Designing a minibinder for a Bacteroidales winged helix-turn-helix protein

The target is a winged helix-turn-helix domain-containing protein from Bacteroidales, and the sequence used here may represent just one domain of it.

Target sequence: MVTFDGITQNLSARQTDILVLLAQSIGQLVPRDEILDTVWGNSSYANSMSLNVQITYLRHILALDTTVKIISIKKKGYILQITS

The binder is a helical miniprotein of 93 residues.

Starting binder sequence: SMEEEISEAVEELIRLAKEGNEDGVEDKLDEILERFSGENFEEVIMELGKSMLKHMKNPEMKAQLKEALESGDIEGIVDVMFQYLEELVEENQ

Predicted structure:
């Protein structure tokens, strides 16, 4: 469970794992394959598409805190950006 | 309506998957998610799942998706939908 700006968000286990992985490298690109391998255990087509959906869901949840953004580098990976 | 737009989008996703067009499926999914980015995300996923359920023939997969829809298991809905699309892509490979 991750708290932003004093607000606790209800995340699934998979969503939590993704966010934790991105947060370990704030401001840096985390490759798709690394996320897929770490969170799903492999990079199958189905898992790759599921990742796209989970990122969209995380963006929706994180939109409550305008200091937090997930930047997509299409087909390469994601960057968790936090501004203060 | 969102329901009609999503029904049409699902038919296109399935058509693209049956053609083996993996990039097309990905692009269409991104389009759908952006088109409805202002809507309740969970409702969008639920409607996608309901629409896709109508096209499935595998009884085990249909049961899994139906159970996920009834319980509001967004992650489960997503997983089953993409297992189905993957299956369709592989049939064309």

The site on the target is mostly helical. It runs from Tyr45 and Ala46 through Met49, Ser50, Asn52, Val53 and Gln54 to Thr56, Tyr57 and His60, with Arg14 and the loop residues Lys74 and Lys75 alongside. The binder faces it with helices 2, 3 and 5. Each round makes one or more substitutions in the best design so far and is compared with that design. All structures and binding effects described here are computed, and none has been measured in a laboratory.

Round 1. Three binder substitutions come together: phenylalanine 41 to leucine in helix 3, and valine 78 to isoleucine and aspartate 79 to asparagine in helix 5. Phe41 lies against the target's Val53, Thr56, Tyr57 and His60, Val78 meets Ser50 and Val53, and Asp79 forms a salt bridge with Arg14. Predicted binding improves, and all three are carried forward. Leu41 keeps Thr56 and Tyr57, Ile78 keeps the valine's partners, and Asn79 gives up the salt bridge and only grazes Ser50. The binder's Glu75 trades a hydrogen bond to target Ser12 for one to Gln54, and binder Leu85 reaches target Met49. Shifting bulk from position 41 to 78 may seat the helices better, but no single substitution can be credited.

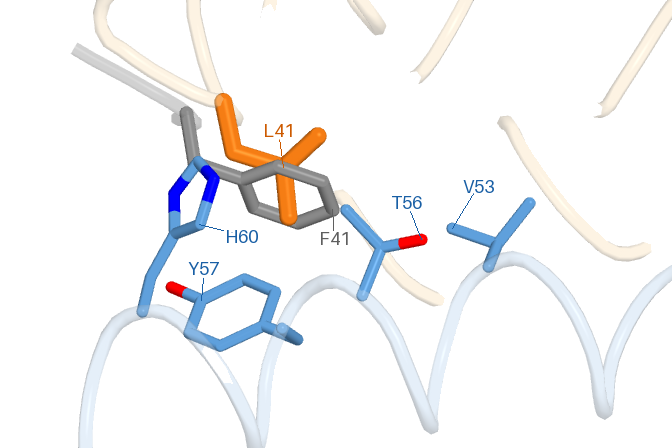
Phenylalanine 41 to leucine beside target Val53, Thr56, Tyr57 and His60, with the old side chain gray, the new one orange and the target's residues blue. The close-ups each come from a single predicted structure, whose polar contacts are dashed; only those that persist from model to model count as bonds in the text.

Round 2. Glutamate 22 goes to arginine in helix 2, with glutamate 75 to leucine and asparagine 79 to isoleucine in helix 5. Glu22 rests on target Tyr45 and hydrogen-bonds to it through the backbone, Glu75 pairs with target Arg14 and Gln54, and Asn79 brushes Ser50. Swapping these in is predicted to leave a far weaker binder, and they are dropped. The variant cannot be placed reliably on the target. Leucine can supply neither of Glu75's polar bonds, a plausible cause, though the other substitutions may contribute.

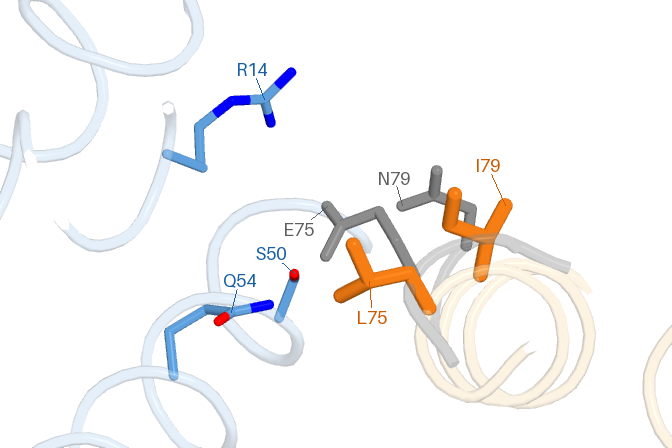
Glutamate 75 to leucine and asparagine 79 to isoleucine, with target Arg14, Ser50 and Gln54.

Round 3. Phenylalanine 82 to isoleucine changes a helix 5 residue whose ring spans the target's Ala46, Met49, Ser50 and Val53. On this prediction, the substitution makes binding weaker, so Phe82 stays. Ile82 no longer reaches Val53. Other links also go: binder Glu22's backbone bond to target Tyr45, binder Glu42's packing against target Tyr57, and binder Glu75's salt bridge to target Arg14. The shorter, branched side chain probably covers this patch less well, letting the whole binder shift.

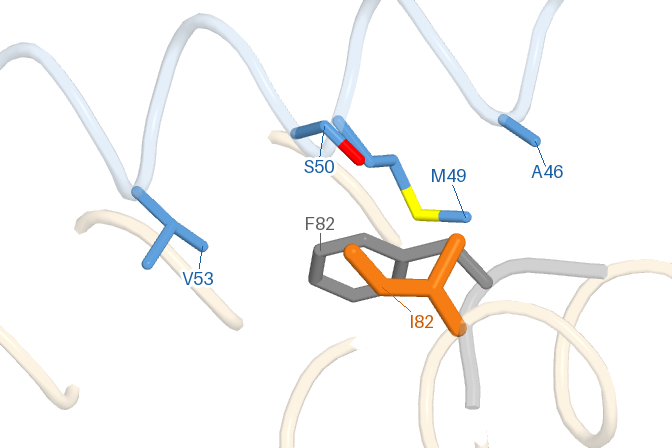
Phenylalanine 82 to isoleucine, with target Ala46, Met49, Ser50 and Val53.

Round 4. Helix 2 receives aspartate 27 to proline, leucine 29 to isoleucine and aspartate 30 to threonine. Asp27 forms salt bridges with the target's Lys74 and Lys75, Leu29 sits against Met49 and Val53, and Asp30 hydrogen-bonds to Asn52. In modelled binding, the variant is severely impaired, and it is set aside. No dependable bound arrangement emerges. The set removes negative charge near the target's lysines and puts a proline and two beta-branched residues inside a helix, where they tend to fit poorly. Either effect could be responsible.

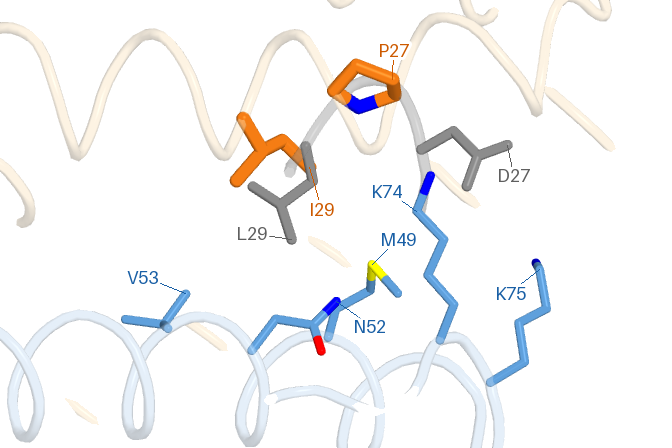
Leucine 29 to isoleucine and aspartate 27 to proline, with target Met49, Asn52, Val53, Lys74 and Lys75.

Round 5. Phenylalanine 36 to serine alters the loop after helix 2, where the ring makes no consistent contact with the target. Predicted affinity improves, and Ser36 is kept. The serine lightly touches the target's Thr56 and His60, while binder Leu33 now packs against target Asn52 and binder Leu41 against target His60. Removing a bulky ring may let the neighbouring leucines settle closer to the target.

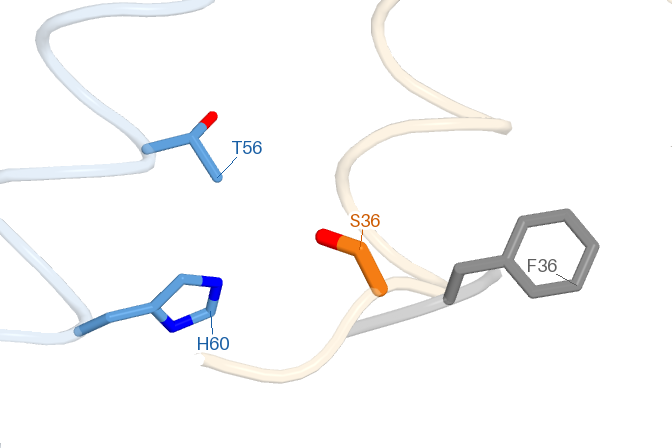
Phenylalanine 36 to serine, with target Thr56 and His60.

Round 6. Glutamate 22 to proline changes the helix 2 residue that lies on target Tyr45 and shares a backbone hydrogen bond with it. Computed binding strengthens, and Pro22 joins the best design so far. Both interactions persist, so the contacts alone do not explain the gain. Proline is often comfortable near the start of a helix, and its rigid ring may steady the backbone while offering the tyrosine a nonpolar face.

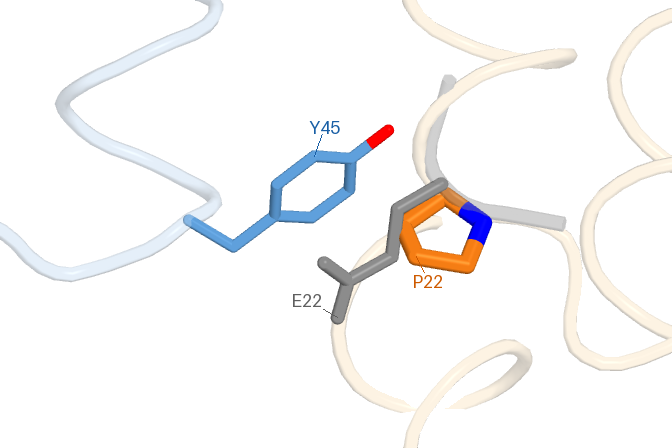
Glutamate 22 to proline, with target Tyr45.

Round 7. Aspartate 30 to asparagine replaces a helix 2 residue that now has both a hydrogen bond to target Asn52 and a salt bridge to target Lys74. The swap is expected to leave a weaker binder, and Asp30 is retained. Asn30 preserves the hydrogen bond but loses the salt bridge. Because the two side chains are almost the same shape, the negative charge is the likely difference.

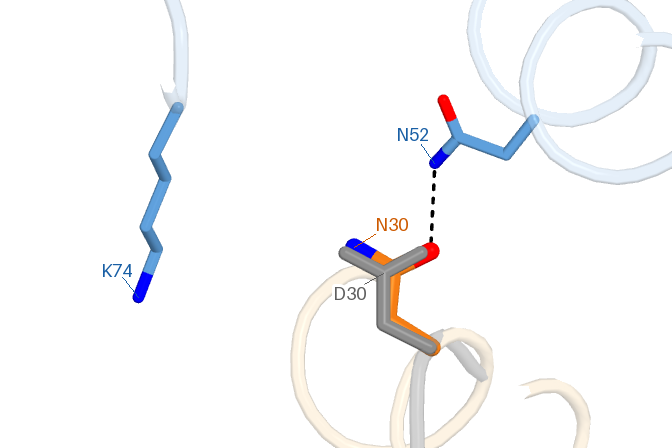
Aspartate 30 to asparagine, with target Asn52 and Lys74.

Round 8. Valine 25 to alanine trims a helix 2 side chain that leans on target Tyr45. On this prediction, binding is little different, and Val25 stays. Ala25 hardly reaches the tyrosine, but the binder's Val89 picks up contact with it, which may make up for the loss.

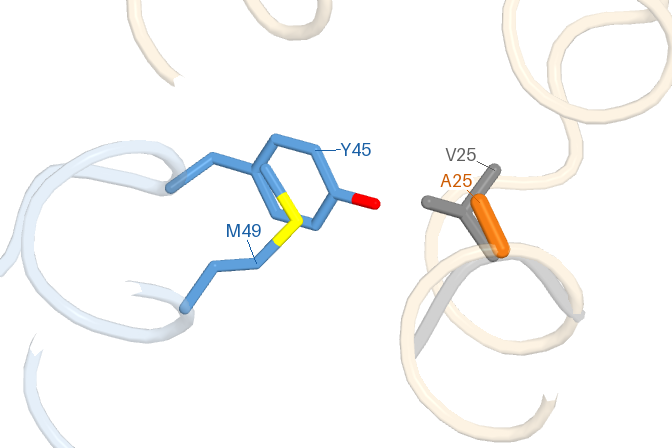
Valine 25 to alanine, with target Tyr45 and Met49.

Round 9. Glutamate 42 to aspartate shortens a helix 3 residue that at this stage packs against target Tyr57 without hydrogen-bonding to it. Predicted binding is improved, and Asp42 is carried forward. The aspartate forms a hydrogen bond to Tyr57, although binder Ile45 loses its contact with that ring. With the charge unchanged, the shorter arm probably holds the carboxylate in a better position for the tyrosine's hydroxyl.

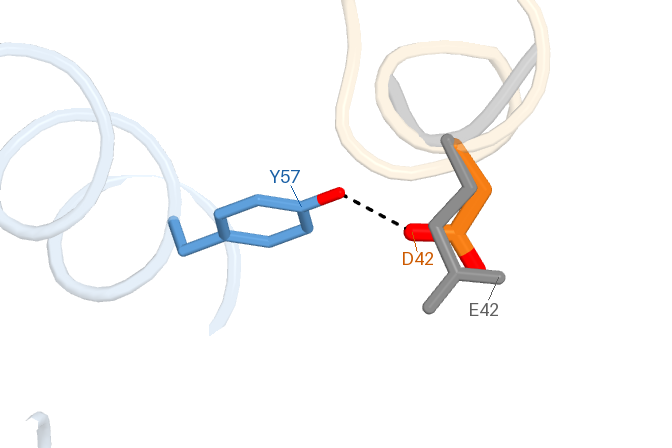
Glutamate 42 to aspartate, with target Tyr57.

Round 10. Leucine 13 to methionine is in helix 1, at a position with no lasting target contact. Computed affinity is roughly maintained, and the substitution is not adopted. Met13 also stays off the interface. Binder Val25 slips away from target Tyr45 at no evident cost, in keeping with round 8.

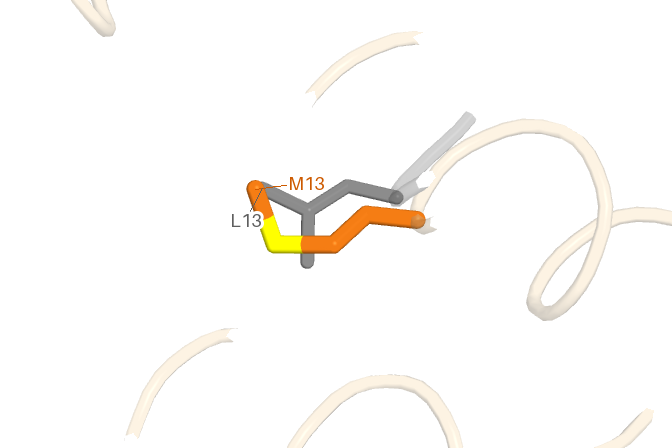
Leucine 13 to methionine, with no target residue near enough to draw.

Round 11. Leucine 69 to isoleucine changes a helix 4 residue that does not engage the target. Predicted binding holds steady, and the best design so far keeps Leu69. Ile69 makes no regular contact either, and so conservative an exchange probably leaves the binding face undisturbed.

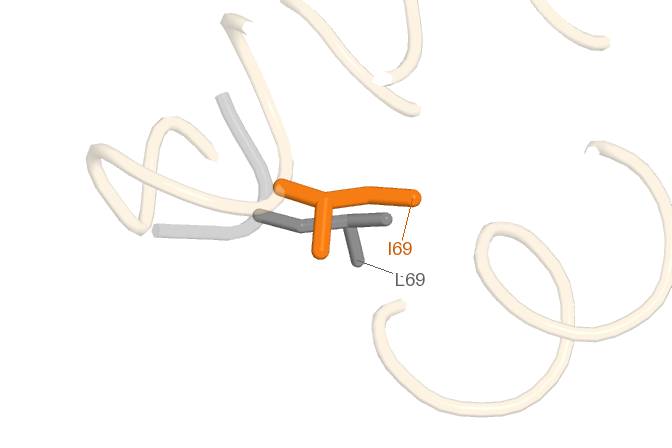
Leucine 69 to isoleucine, with no target residue within drawing range.

Round 12. Glutamate 3 to alanine and glutamate 5 to tyrosine in helix 1 accompany glutamine 83 to valine in helix 5. Neither glutamate engages the target, and Gln83 only skims target Ala46. Together they are predicted to leave about as good a binder, and none is kept. Ala3 and Tyr5 remain off the interface, and Val83 skims Ala46 as before. A hydrogen bond that binder Ser36 makes to target His60 in the best design so far disappears, suggesting that it contributes little.

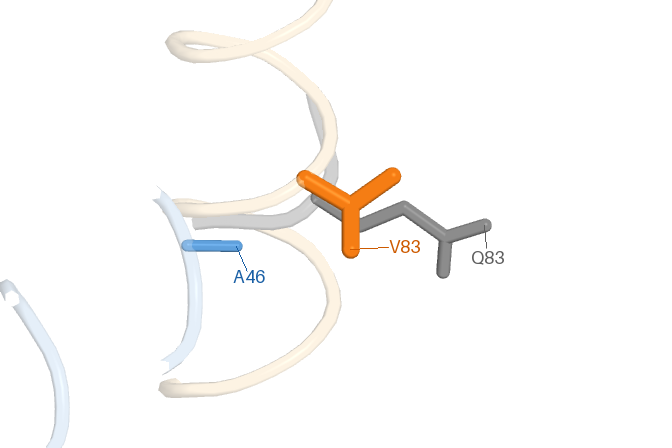
Glutamine 83 to valine, with target Ala46.

Round 13. Leucine 41 goes back to phenylalanine, along with phenylalanine 82 to histidine and leucine 85 to glutamine. Leu41 covers the target's Thr56, Tyr57 and His60, Phe82 spans Ala46, Met49, Ser50 and Val53, and Leu85 adjoins Met49. On this prediction, binding becomes much weaker, and the set is discarded. The variant has no trustworthy position on the target. Since the starting design docks with Phe41, suspicion falls more on the polar side chains introduced against the nonpolar Met49 patch, though neither is tested alone.

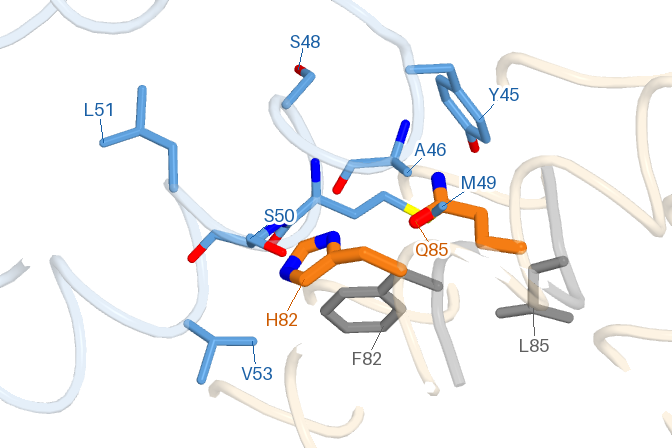
Phenylalanine 82 to histidine and leucine 85 to glutamine, laid onto the earlier design's pose near target Tyr45, Ala46, Met49, Ser50 and Val53.

Round 14. Glutamate 39 to tyrosine sits in the loop before helix 3, where the glutamate has no stable partner on the target. Modelled binding is essentially unchanged, and Glu39 stays. Tyr39 just brushes target His60, binder Ile45 regains target Tyr57, and binder Ser36 loses its hydrogen bond to His60. These small shifts at the rim may simply offset one another.

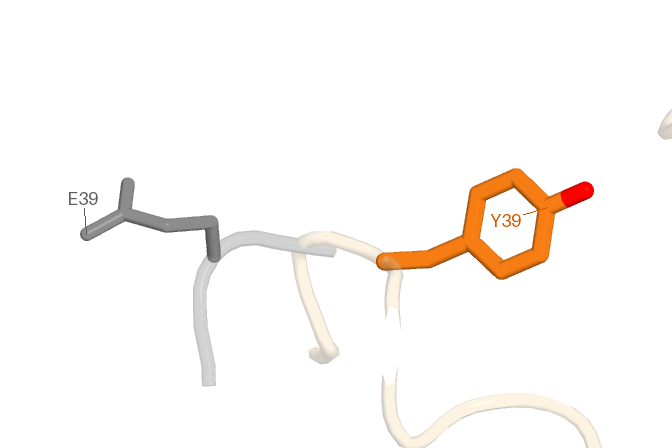
Glutamate 39 to tyrosine, with the old binder laid onto the new pose and no target residue close enough to draw.

Round 15. Leucine 41 to isoleucine is combined with isoleucine 74 to valine and glutamate 86 to arginine, both in helix 5. Leu41 contacts the target's Thr56, Tyr57 and His60, and binder Ile74 also meets Tyr57. Glu86 lies against target Tyr45 and Ala46 and hydrogen-bonds to their backbone. Predicted affinity worsens sharply, and none of the three is kept. Ile41 loses His60, Val74 scarcely reaches Tyr57, and Arg86 retains only its packing on Tyr45. Binder Leu33, Ser36 and Leu85 also lose their contacts with target Asn52, His60 and Met49, respectively. Arginine cannot accept hydrogen bonds from backbone amides as glutamate can, and packing around Tyr57 thins, so both ends of the interface probably loosen. The blame cannot be divided among them.

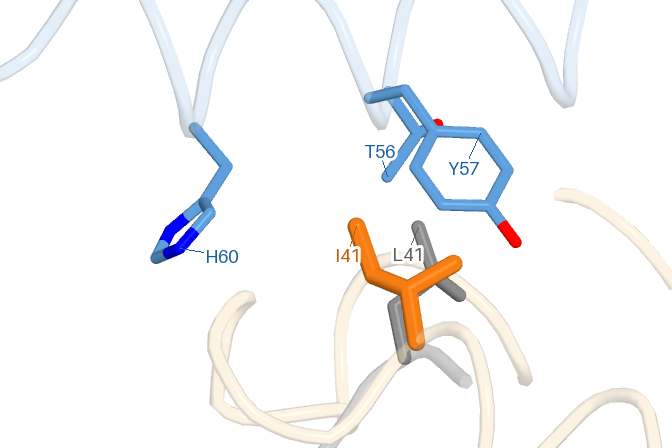
Leucine 41 to isoleucine, with target Thr56, Tyr57 and His60.

Round 16. Methionine 46 to isoleucine changes a helix 3 residue with no persistent target contact. Computed binding stays about level, and Met46 is retained. Ile46 likewise does not engage the target, which probably explains the indifference.

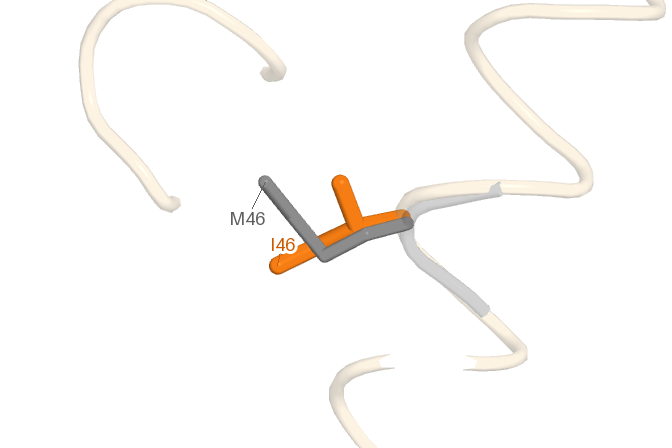
Methionine 46 to isoleucine, with no target residue near enough to show.

The best design overall is the one from round 9, which differs from the start by Pro22, Ser36, Leu41, Asp42, Ile78 and Asn79. It is predicted to bind far better than the starting design, and its modelled interface is a confident one.

Final binder sequence: SMEEEISEAVEELIRLAKEGNPDGVEDKLDEILERSSGENLDEVIMELGKSMLKHMKNPEMKAQLKEALESGDIEGIINVMFQYLEELVEENQ

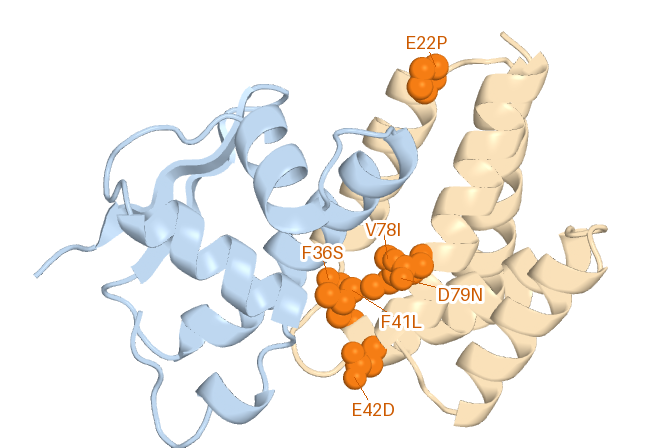
The whole final complex, with the target pale blue, the binder pale orange and the side chains that differ from the start as orange spheres.

The predictions favor a nonpolar binder surface along the target helix that carries Met49, Val53 and Tyr57. Binder position 82 does better with a broad phenylalanine ring than with isoleucine, and Leu29, Leu33, Ile78 and Leu85 complete that patch. Binder Leu41 and Ile74 cover target Tyr57, although their individual contributions are not isolated. At the ends of the site, the predictions prefer proline at binder position 22 against target Tyr45, and a small serine over phenylalanine at loop position 36 near target His60.

Around this core, they favor acidic side chains. Binder Asp23, Glu26 and Asp27 pair with target Lys74 and Lys75. Binder Asp30 bonds to target Asn52, and its charge appears useful even though its salt bridge is absent from the final model. Binder position 42 suits the shorter aspartate for target Tyr57, binder Glu75 serves target Arg14 and Gln54, and binder Glu86 holds the backbone of target Tyr45 and Ala46. Not every acid is needed, since Asp79 is lost in a combination that is predicted to help.

The predictions argue against isoleucine at binder position 82 and against neutralizing Asp30. On the less certain evidence of combined substitutions, they also disfavor polar residues at 82 and 85, proline within helix 2, and replacing Glu75 with a hydrophobe or Glu86 with a base. The substitutions tried at binder positions 3, 5, 13, 25, 39, 46, 69 and 83 make little predicted difference.